# Substitutions in a nanobody against bacterial GDP-mannose pyrophosphatase

The nanobody covered a patch of bacterial GDP-mannose pyrophosphatase built mainly from β-strands, with a helix and adjoining loops at its border. Aliphatic side chains lay there among acidic and basic ones, and some backbone groups were exposed for hydrogen bonding. Every structure and binding effect described here was computed, and none was measured.

Target sequence: MSDKKEIFRGRVFSVGIEEHRMPDGRLSHFEIVRHPGAAAVLPLLKDDRIILIRQYRPSIDGMILEIPAGRLEEGETPEQCARREIEEEIGCRVERLSPLGNFYTAVGFSDIYLHLFAAEVTEEGEQALEEDEFIEVLRLPLQEALALLERGEITDAKTVMALLLHTHHCGNG

Starting nanobody sequence: QLQLVESGGGLVQAGGSMRLSCAASRNIINQEVGWHRQAPGKQRELVAKIWISMTDYADSVKGRFTISRDNTKNTVYLQMNSLKVEDTAVYYCAAERFNLNSFYWGQGTQVTVSS

Predicted complex (target, then binder):
């Protein structure tokens, strides 16, 4: 019973007006962003450091501290996406990939589904940034990243989630 | 549009201290914010900058000046200690506009250090 009218289709997502039958039986219209899904990865170095990126984001006209992430490509598993994004964005090879969880990040208007990982990495590759990516790689102790988080200086939700979930999994070990 | 308003400038004797404030009209947590100064007859120069809690300083002020921020007040501070006559300048708060390779500027506040 859903009727969909696509308004816009971009490189990454589409926007449409969709008619949905609600639980009370009424028909309602919603502006919905359809997204292919994404993977994001907290990179772990052997010496208790992590890797974060400083990335320019046009939507805020600013630099934001993030973990590496990108959208799933056609036919790609979340694990394949995670390994690819690590190599492309920070020039590292994944030794071990561990799931942290899967999340809808904007469920009020989008079906974007985020696959979140921690990864043990080695610095054995080269960055292969897209022409429109502006990324600076930062290596810092996990405790310094947690201090930034405590001060509210990490404002990217997936990065906060990855740090907290990783710390929770390790903090009781 | 982002507006920046400096305050705290004035006259101070050499060796003294002064704190400048830069109040932003909106949240600037993800903006790189700096203090610049322009002495008479000179080009405007960067003095200090801050992005989140990561800071950088001009060599001429290291150890004497401290940049900091209070995100609950959308305000960036410059604490200036051990002031010298050569620190006399108009001090401007600036936030980077990356998409235009330019800055939002405040109006400036005069700092005068007397011997």

Residues were numbered sequentially along each chain, without an antibody numbering scheme. In the starting model, CDR1 contacted target residues Arg54, Ile60, Asp61, Met63, Ile64, Glu153 and Thr155. CDR2 spanned the surface from the target's Met63–Leu65 strand to Leu148, Arg151 and Glu153, while CDR3 lay over target Tyr56 and Asp61–Met63. Each mutant was made from the working design, meaning the best sequence up to that point, and compared with it.

## Phe98→Tyr

Phe98, in the binder's CDR3, rested against target Tyr56, Gly62 and Met63. The tyrosine mutant outperformed the starting sequence in silico and became the working design.

Tyr98 kept those contacts and also reached target Asp61, while binder Trp51 gained contact with target Leu138. The hydroxyl probably extended the ring toward a polar neighbour without disturbing its packing.

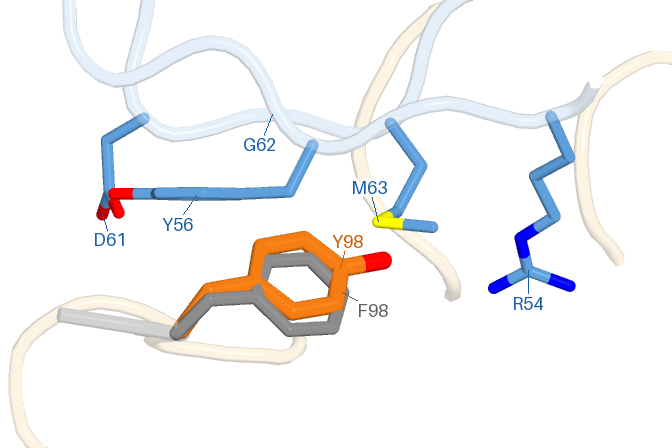
Phe98→Tyr, with the old side chain in gray, the new one in orange, and target Arg54, Tyr56, Asp61, Gly62 and Met63 in blue. Here and below, any dashes link polar atoms that lie close in one sampled model; some don't hold up in repeat predictions, and the text doesn't count them.

## Trp51→Glu

In CDR2, Trp51 lay across target Arg54, Met63, Ile64, Leu65 and Leu138 and hydrogen-bonded to the Met63 backbone. Substituting glutamate was predicted to be deleterious, so tryptophan stayed.

Glu51 contacted only target Arg54, forming a salt bridge as binder Glu32 lost its own bridge to that arginine. Binder Ile52 traded target Leu148 for Leu65. The mutant apparently exchanged one ion pair for another while giving up the indole's broad packing and hydrogen bond.

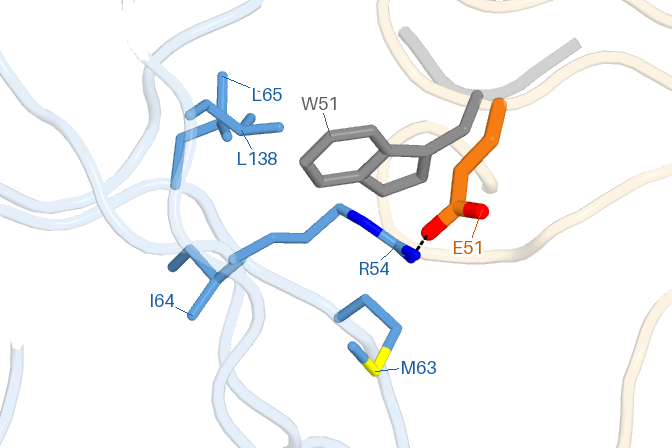
Trp51→Glu beside target Arg54, Met63, Ile64, Leu65 and Leu138.

## Asn99→Arg

Asn99 of CDR3 sat against target Asp61 and hydrogen-bonded to it through its own backbone. With arginine here, the mutant underperformed in silico and was set aside.

The backbone bond survived, but the packing against Asp61 did not, and binder Trp51 lost target Leu138. No salt bridge formed despite the opposite charges, perhaps because arginine was too long to pair with an acid so close to the binder's main chain.

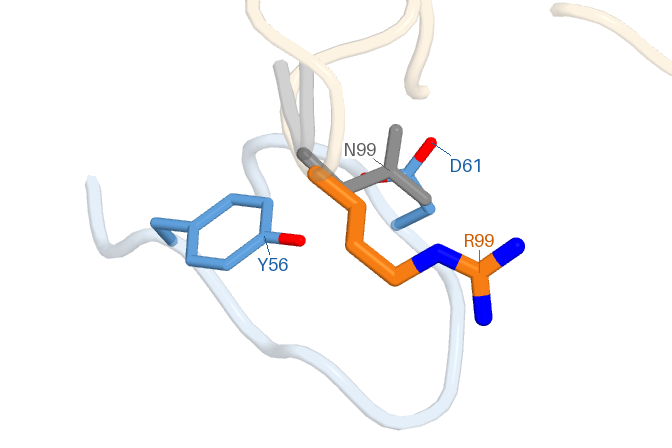
Asn99→Arg with target Tyr56 and Asp61.

## Asn99→Lys

The same asparagine, with its packing and backbone bond to target Asp61, was changed to lysine. This substitution was predicted to destabilize the complex severely and was not kept.

Lys99 had no stable contact with the target, and the binder's pose shifted. Binder Arg26 and Arg97 formed salt bridges with Asp61, and binder Tyr98 exchanged Asp61 for target Phe134. Binder Ile29 and Met54 lost target Glu153 and Leu138, respectively. A long cationic side chain again seemed a poor fit, and the new ion pairs evidently did not compensate.

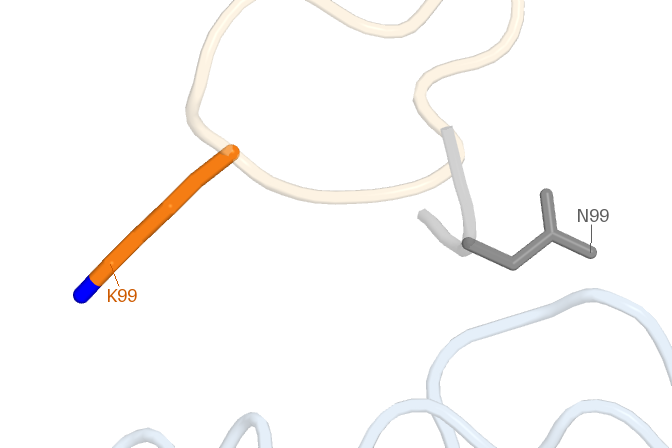
Asn99→Lys, with the old binder laid onto the new pose and no target residue near enough to be drawn.

## Met54→Trp

The binder's Met54, in CDR2, touched target Leu138. Tryptophan at this position was predicted to be beneficial and was carried forward alongside Tyr98.

Trp54 spread over target Leu65, Leu138, Leu140 and Leu148. Binder Ile52 shifted from Leu148 to Leu65, and binder Ser53 lost its hydrogen bond to target Arg151 and its backbone bond to Glu153. Covering the leucine cluster with a large nonpolar ring probably outweighed those polar losses.

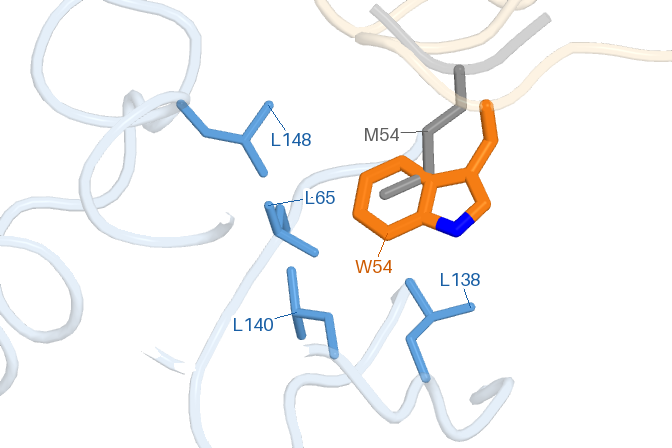
Met54→Trp among target Leu65, Leu138, Leu140 and Leu148.

## Arg97→Thr

Arg97 in CDR3 only grazed target Asp61. The threonine mutant underperformed the working design in silico, and arginine was retained.

Thr97 made a hydrogen bond to Asp61, while neighbouring binder Tyr98 lost contact with target Gly62. These changes did not clearly explain the result, although arginine may have helped to position the loop or to complement the nearby negative charge.

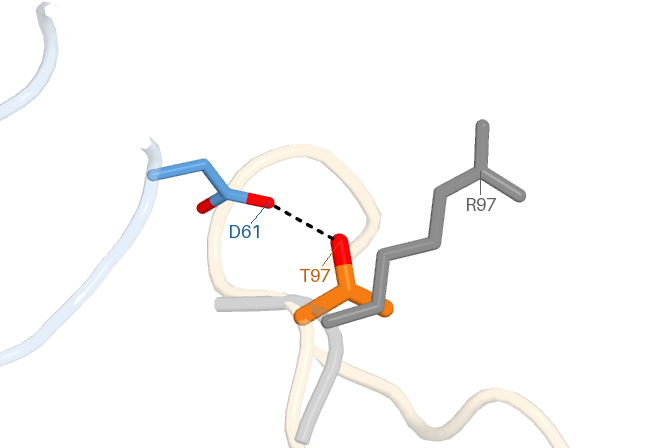
Arg97→Thr next to target Asp61.

## Tyr98→Arg

In the working design, Tyr98 of CDR3 covered target Tyr56, Asp61, Gly62 and Met63, and its backbone hydrogen-bonded to Asp61. Arginine was predicted to be strongly deleterious and was discarded.

Of those partners, Arg98 retained only Tyr56. A flexible, charged chain probably could not reproduce the way an aromatic ring lay over this stretch of strand.

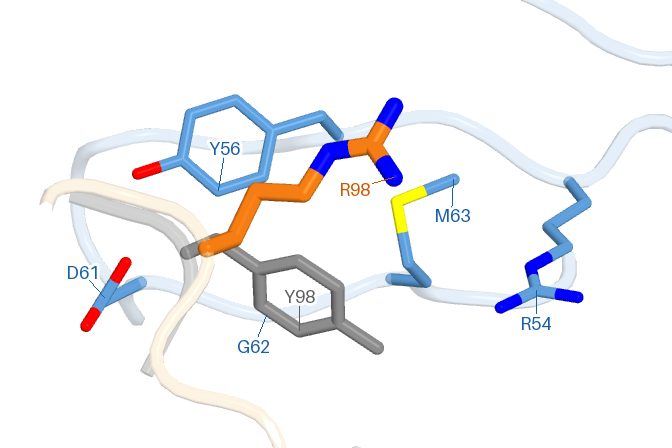
Tyr98→Arg with target Arg54, Tyr56, Asp61, Gly62 and Met63.

## Trp54→Phe

Binder Trp54 spanned the target's strand residues Leu65, Leu138 and Leu140 and its helical Leu148. A change to phenylalanine was predicted to destabilize the complex, leaving the working design as it was.

Phe54 reached only Leu148. Binder Ser53 gained hydrogen bonds to target Arg151 and Glu153, and binder Ile29 met target Thr155, but framework Asn71 lost its hydrogen bond to Glu153. Like methionine, phenylalanine seemed too small to cover the whole leucine cluster.

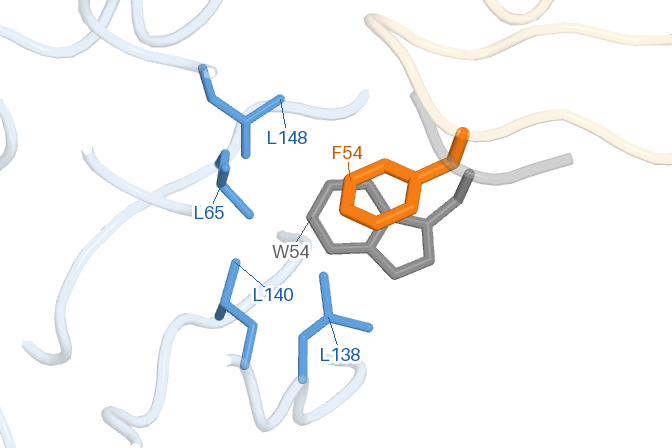
Trp54→Phe beside target Leu65, Leu138, Leu140 and Leu148.

## Asn30→Phe

Asn30 in CDR1 nestled against target Ile60 and Ile64, hydrogen-bonded to Thr155, and paired backbone to backbone with Met63. The phenylalanine mutant underperformed by a wide margin in silico and was dropped.

Its binding pose could not be modelled reliably, so no new contacts could be assigned. One plausible explanation was that a bulky ring, unable to replace the amide's hydrogen bonding, crowded a site where the two backbones approached closely.

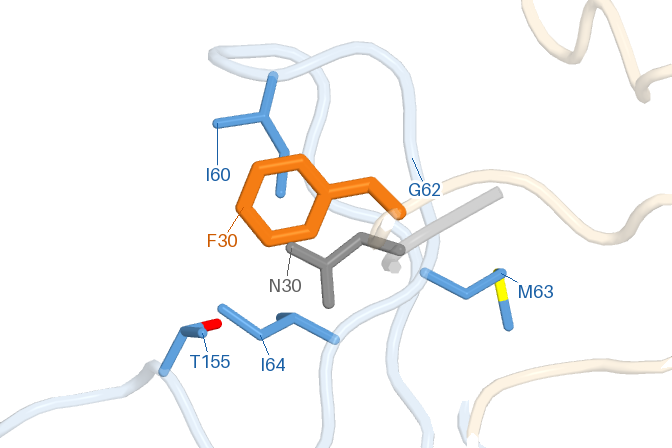
Asn30→Phe with target Ile60, Gly62, Met63, Ile64 and Thr155.

## Asn99→Ser

Serine replaced Asn99, the CDR3 residue that leaned on target Asp61 and bonded to it through the backbone. The substitution was predicted to be neutral, and the working design kept asparagine.

Ser99 preserved the backbone bond and exchanged the packing for a further hydrogen bond to Asp61. Together with the arginine and lysine mutants, this suggested that the position accepted compact polar residues more readily than long basic ones.

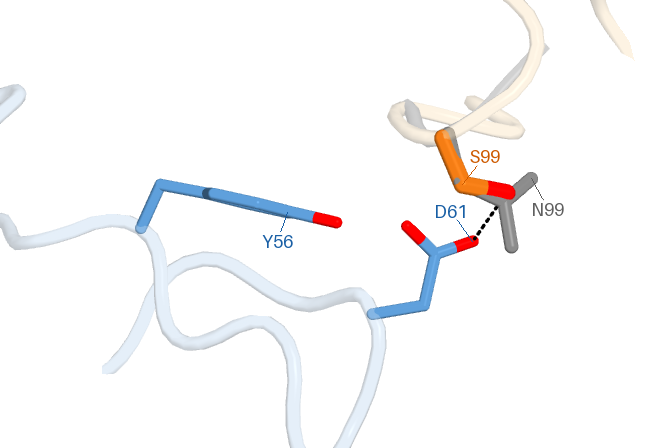
Asn99→Ser near target Tyr56 and Asp61.

## Glu32→Asp

Glu32 of CDR1 formed a salt bridge with target Arg54. Shortening it to aspartate was predicted to stabilize the complex, and Asp32 joined Trp54 and Tyr98 in the working design.

Asp32 made the same salt bridge, so the contacts alone did not account for the gain. With one fewer rotatable bond, aspartate may have lost less conformational freedom on pairing with the arginine.

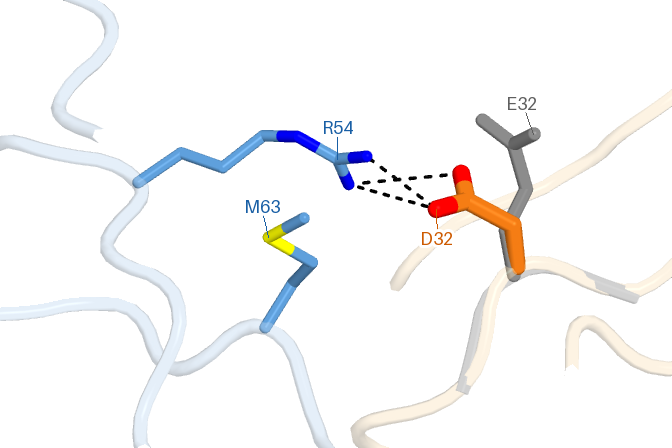
Glu32→Asp beside target Arg54 and Met63.

## Ile52→Arg

Ile52, in CDR2, lay against target Leu65 and Glu153. In silico, the arginine mutant greatly underperformed the working design, and it was not pursued.

Arg52 touched Glu153 and hydrogen-bonded to its backbone, but formed no salt bridge and lost Leu65. Binder Ser53 gained bonds to target Arg151 and Glu153, and binder Asn30 met target Gly62. However, Asn30 lost its bond to target Thr155, binder Gln31 its bond to the target's Asp61 backbone, and binder Trp51 its contact with target Leu138. A long charged chain at the edge of the hydrophobic patch probably disturbed both CDR1 and CDR2.

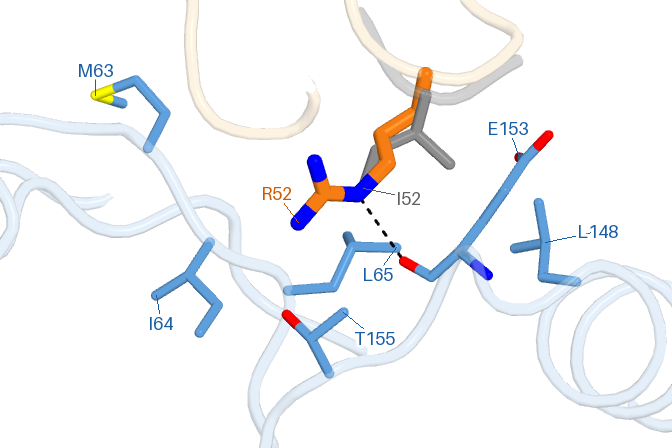
Ile52→Arg with target Met63, Ile64, Leu65, Leu148, Glu153 and Thr155.

## Tyr98→Asn

The ring of binder Tyr98 rested on target Tyr56, Asp61, Gly62 and Met63. Replacing it with asparagine was predicted to be highly deleterious, so tyrosine remained.

Asn98 touched only Tyr56. A polar group without the ring was apparently insufficient, and because asparagine is uncharged, the earlier arginine result was unlikely to reflect charge alone.

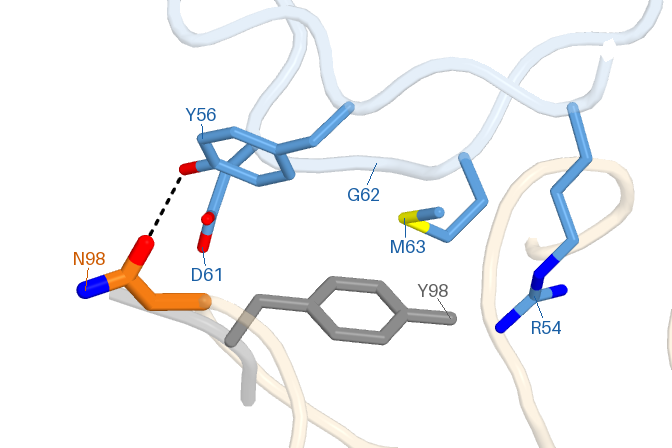
Tyr98→Asn beside target Arg54, Tyr56, Asp61, Gly62 and Met63.

## Asp32→Lys

Asp32 in CDR1 was ion-paired with target Arg54. Lysine here was predicted to destabilize the complex greatly, and the aspartate was kept.

Lys32 placed a positive charge close to the arginine. Turning an attraction into a repulsion was the likely cause, consistent with both acidic residues having formed a salt bridge from this position.

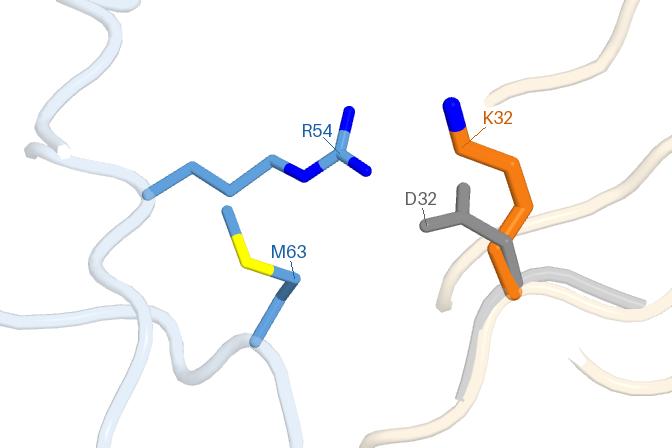
Asp32→Lys with target Arg54 and Met63.

## Tyr98→Met

Methionine took the place of Tyr98, which contacted target Tyr56, Asp61, Gly62 and Met63 from CDR3. This mutant underperformed severely in silico and was not adopted.

Met98 held on to Tyr56 and Met63 but lost Asp61 and Gly62. Hydrophobicity alone therefore seemed inadequate, and the variants at this position together pointed to a need for a broad, rigid aromatic ring.

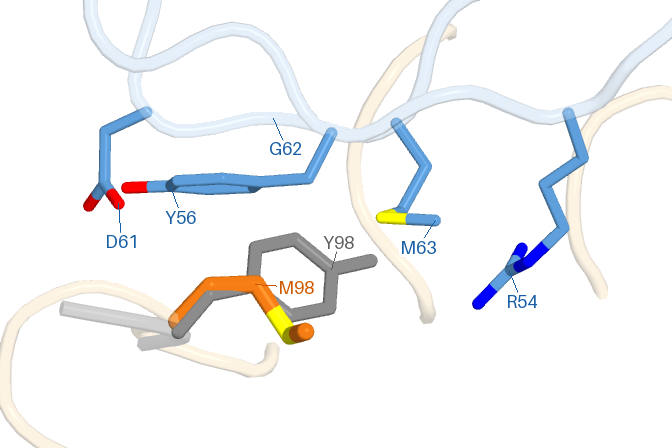
Tyr98→Met among target Arg54, Tyr56, Asp61, Gly62 and Met63.

## Glu32→Asp, Met54→Trp and Phe98→Tyr together

The best design of the series carried these three substitutions. It far outperformed the starting nanobody in silico, and its interface was modelled with confidence.

Final nanobody sequence: QLQLVESGGGLVQAGGSMRLSCAASRNIINQDVGWHRQAPGKQRELVAKIWISWTDYADSVKGRFTISRDNTKNTVYLQMNSLKVEDTAVYYCAAERYNLNSFYWGQGTQVTVSS

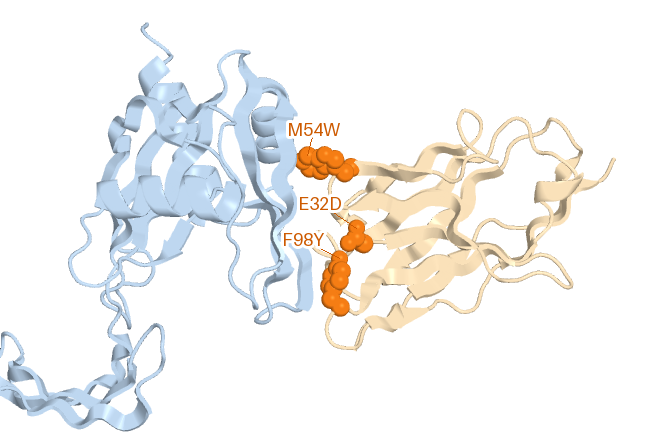
The whole final complex, with the target in pale blue, the binder in pale orange, and the substituted side chains Asp32, Trp54 and Tyr98 as orange spheres.

## What the predictions favored at this surface

The predictions favored an interface carried by aromatic side chains. Binder Trp51 covered the target's Met63–Leu65 strand and bonded to its backbone. Tryptophan at binder position 54 spanned target Leu65, Leu138, Leu140 and Leu148, which neither methionine nor phenylalanine managed. At binder position 98, a ring was preferred over target Tyr56 and Asp61–Met63, with tyrosine ahead of phenylalanine.

Around these rings, the models favored an acid at binder position 32, preferably aspartate, facing target Arg54, and the nonpolar Ile52 beside target Leu65. Small polar residues suited the places where the binder's backbone bonded to the target, namely asparagine at position 30 and asparagine or serine at 99. Arginine was preferred to threonine at 97, for reasons that remained unclear.

The predictions argued against replacing the aromatic residues with smaller or charged ones, placing a bulky ring at position 30, or introducing positive charge at 32, 52 or 99. A nearby target acid did not guarantee a basic residue a salt bridge, and new polar contacts generally did not improve predicted binding when they came at the cost of packing.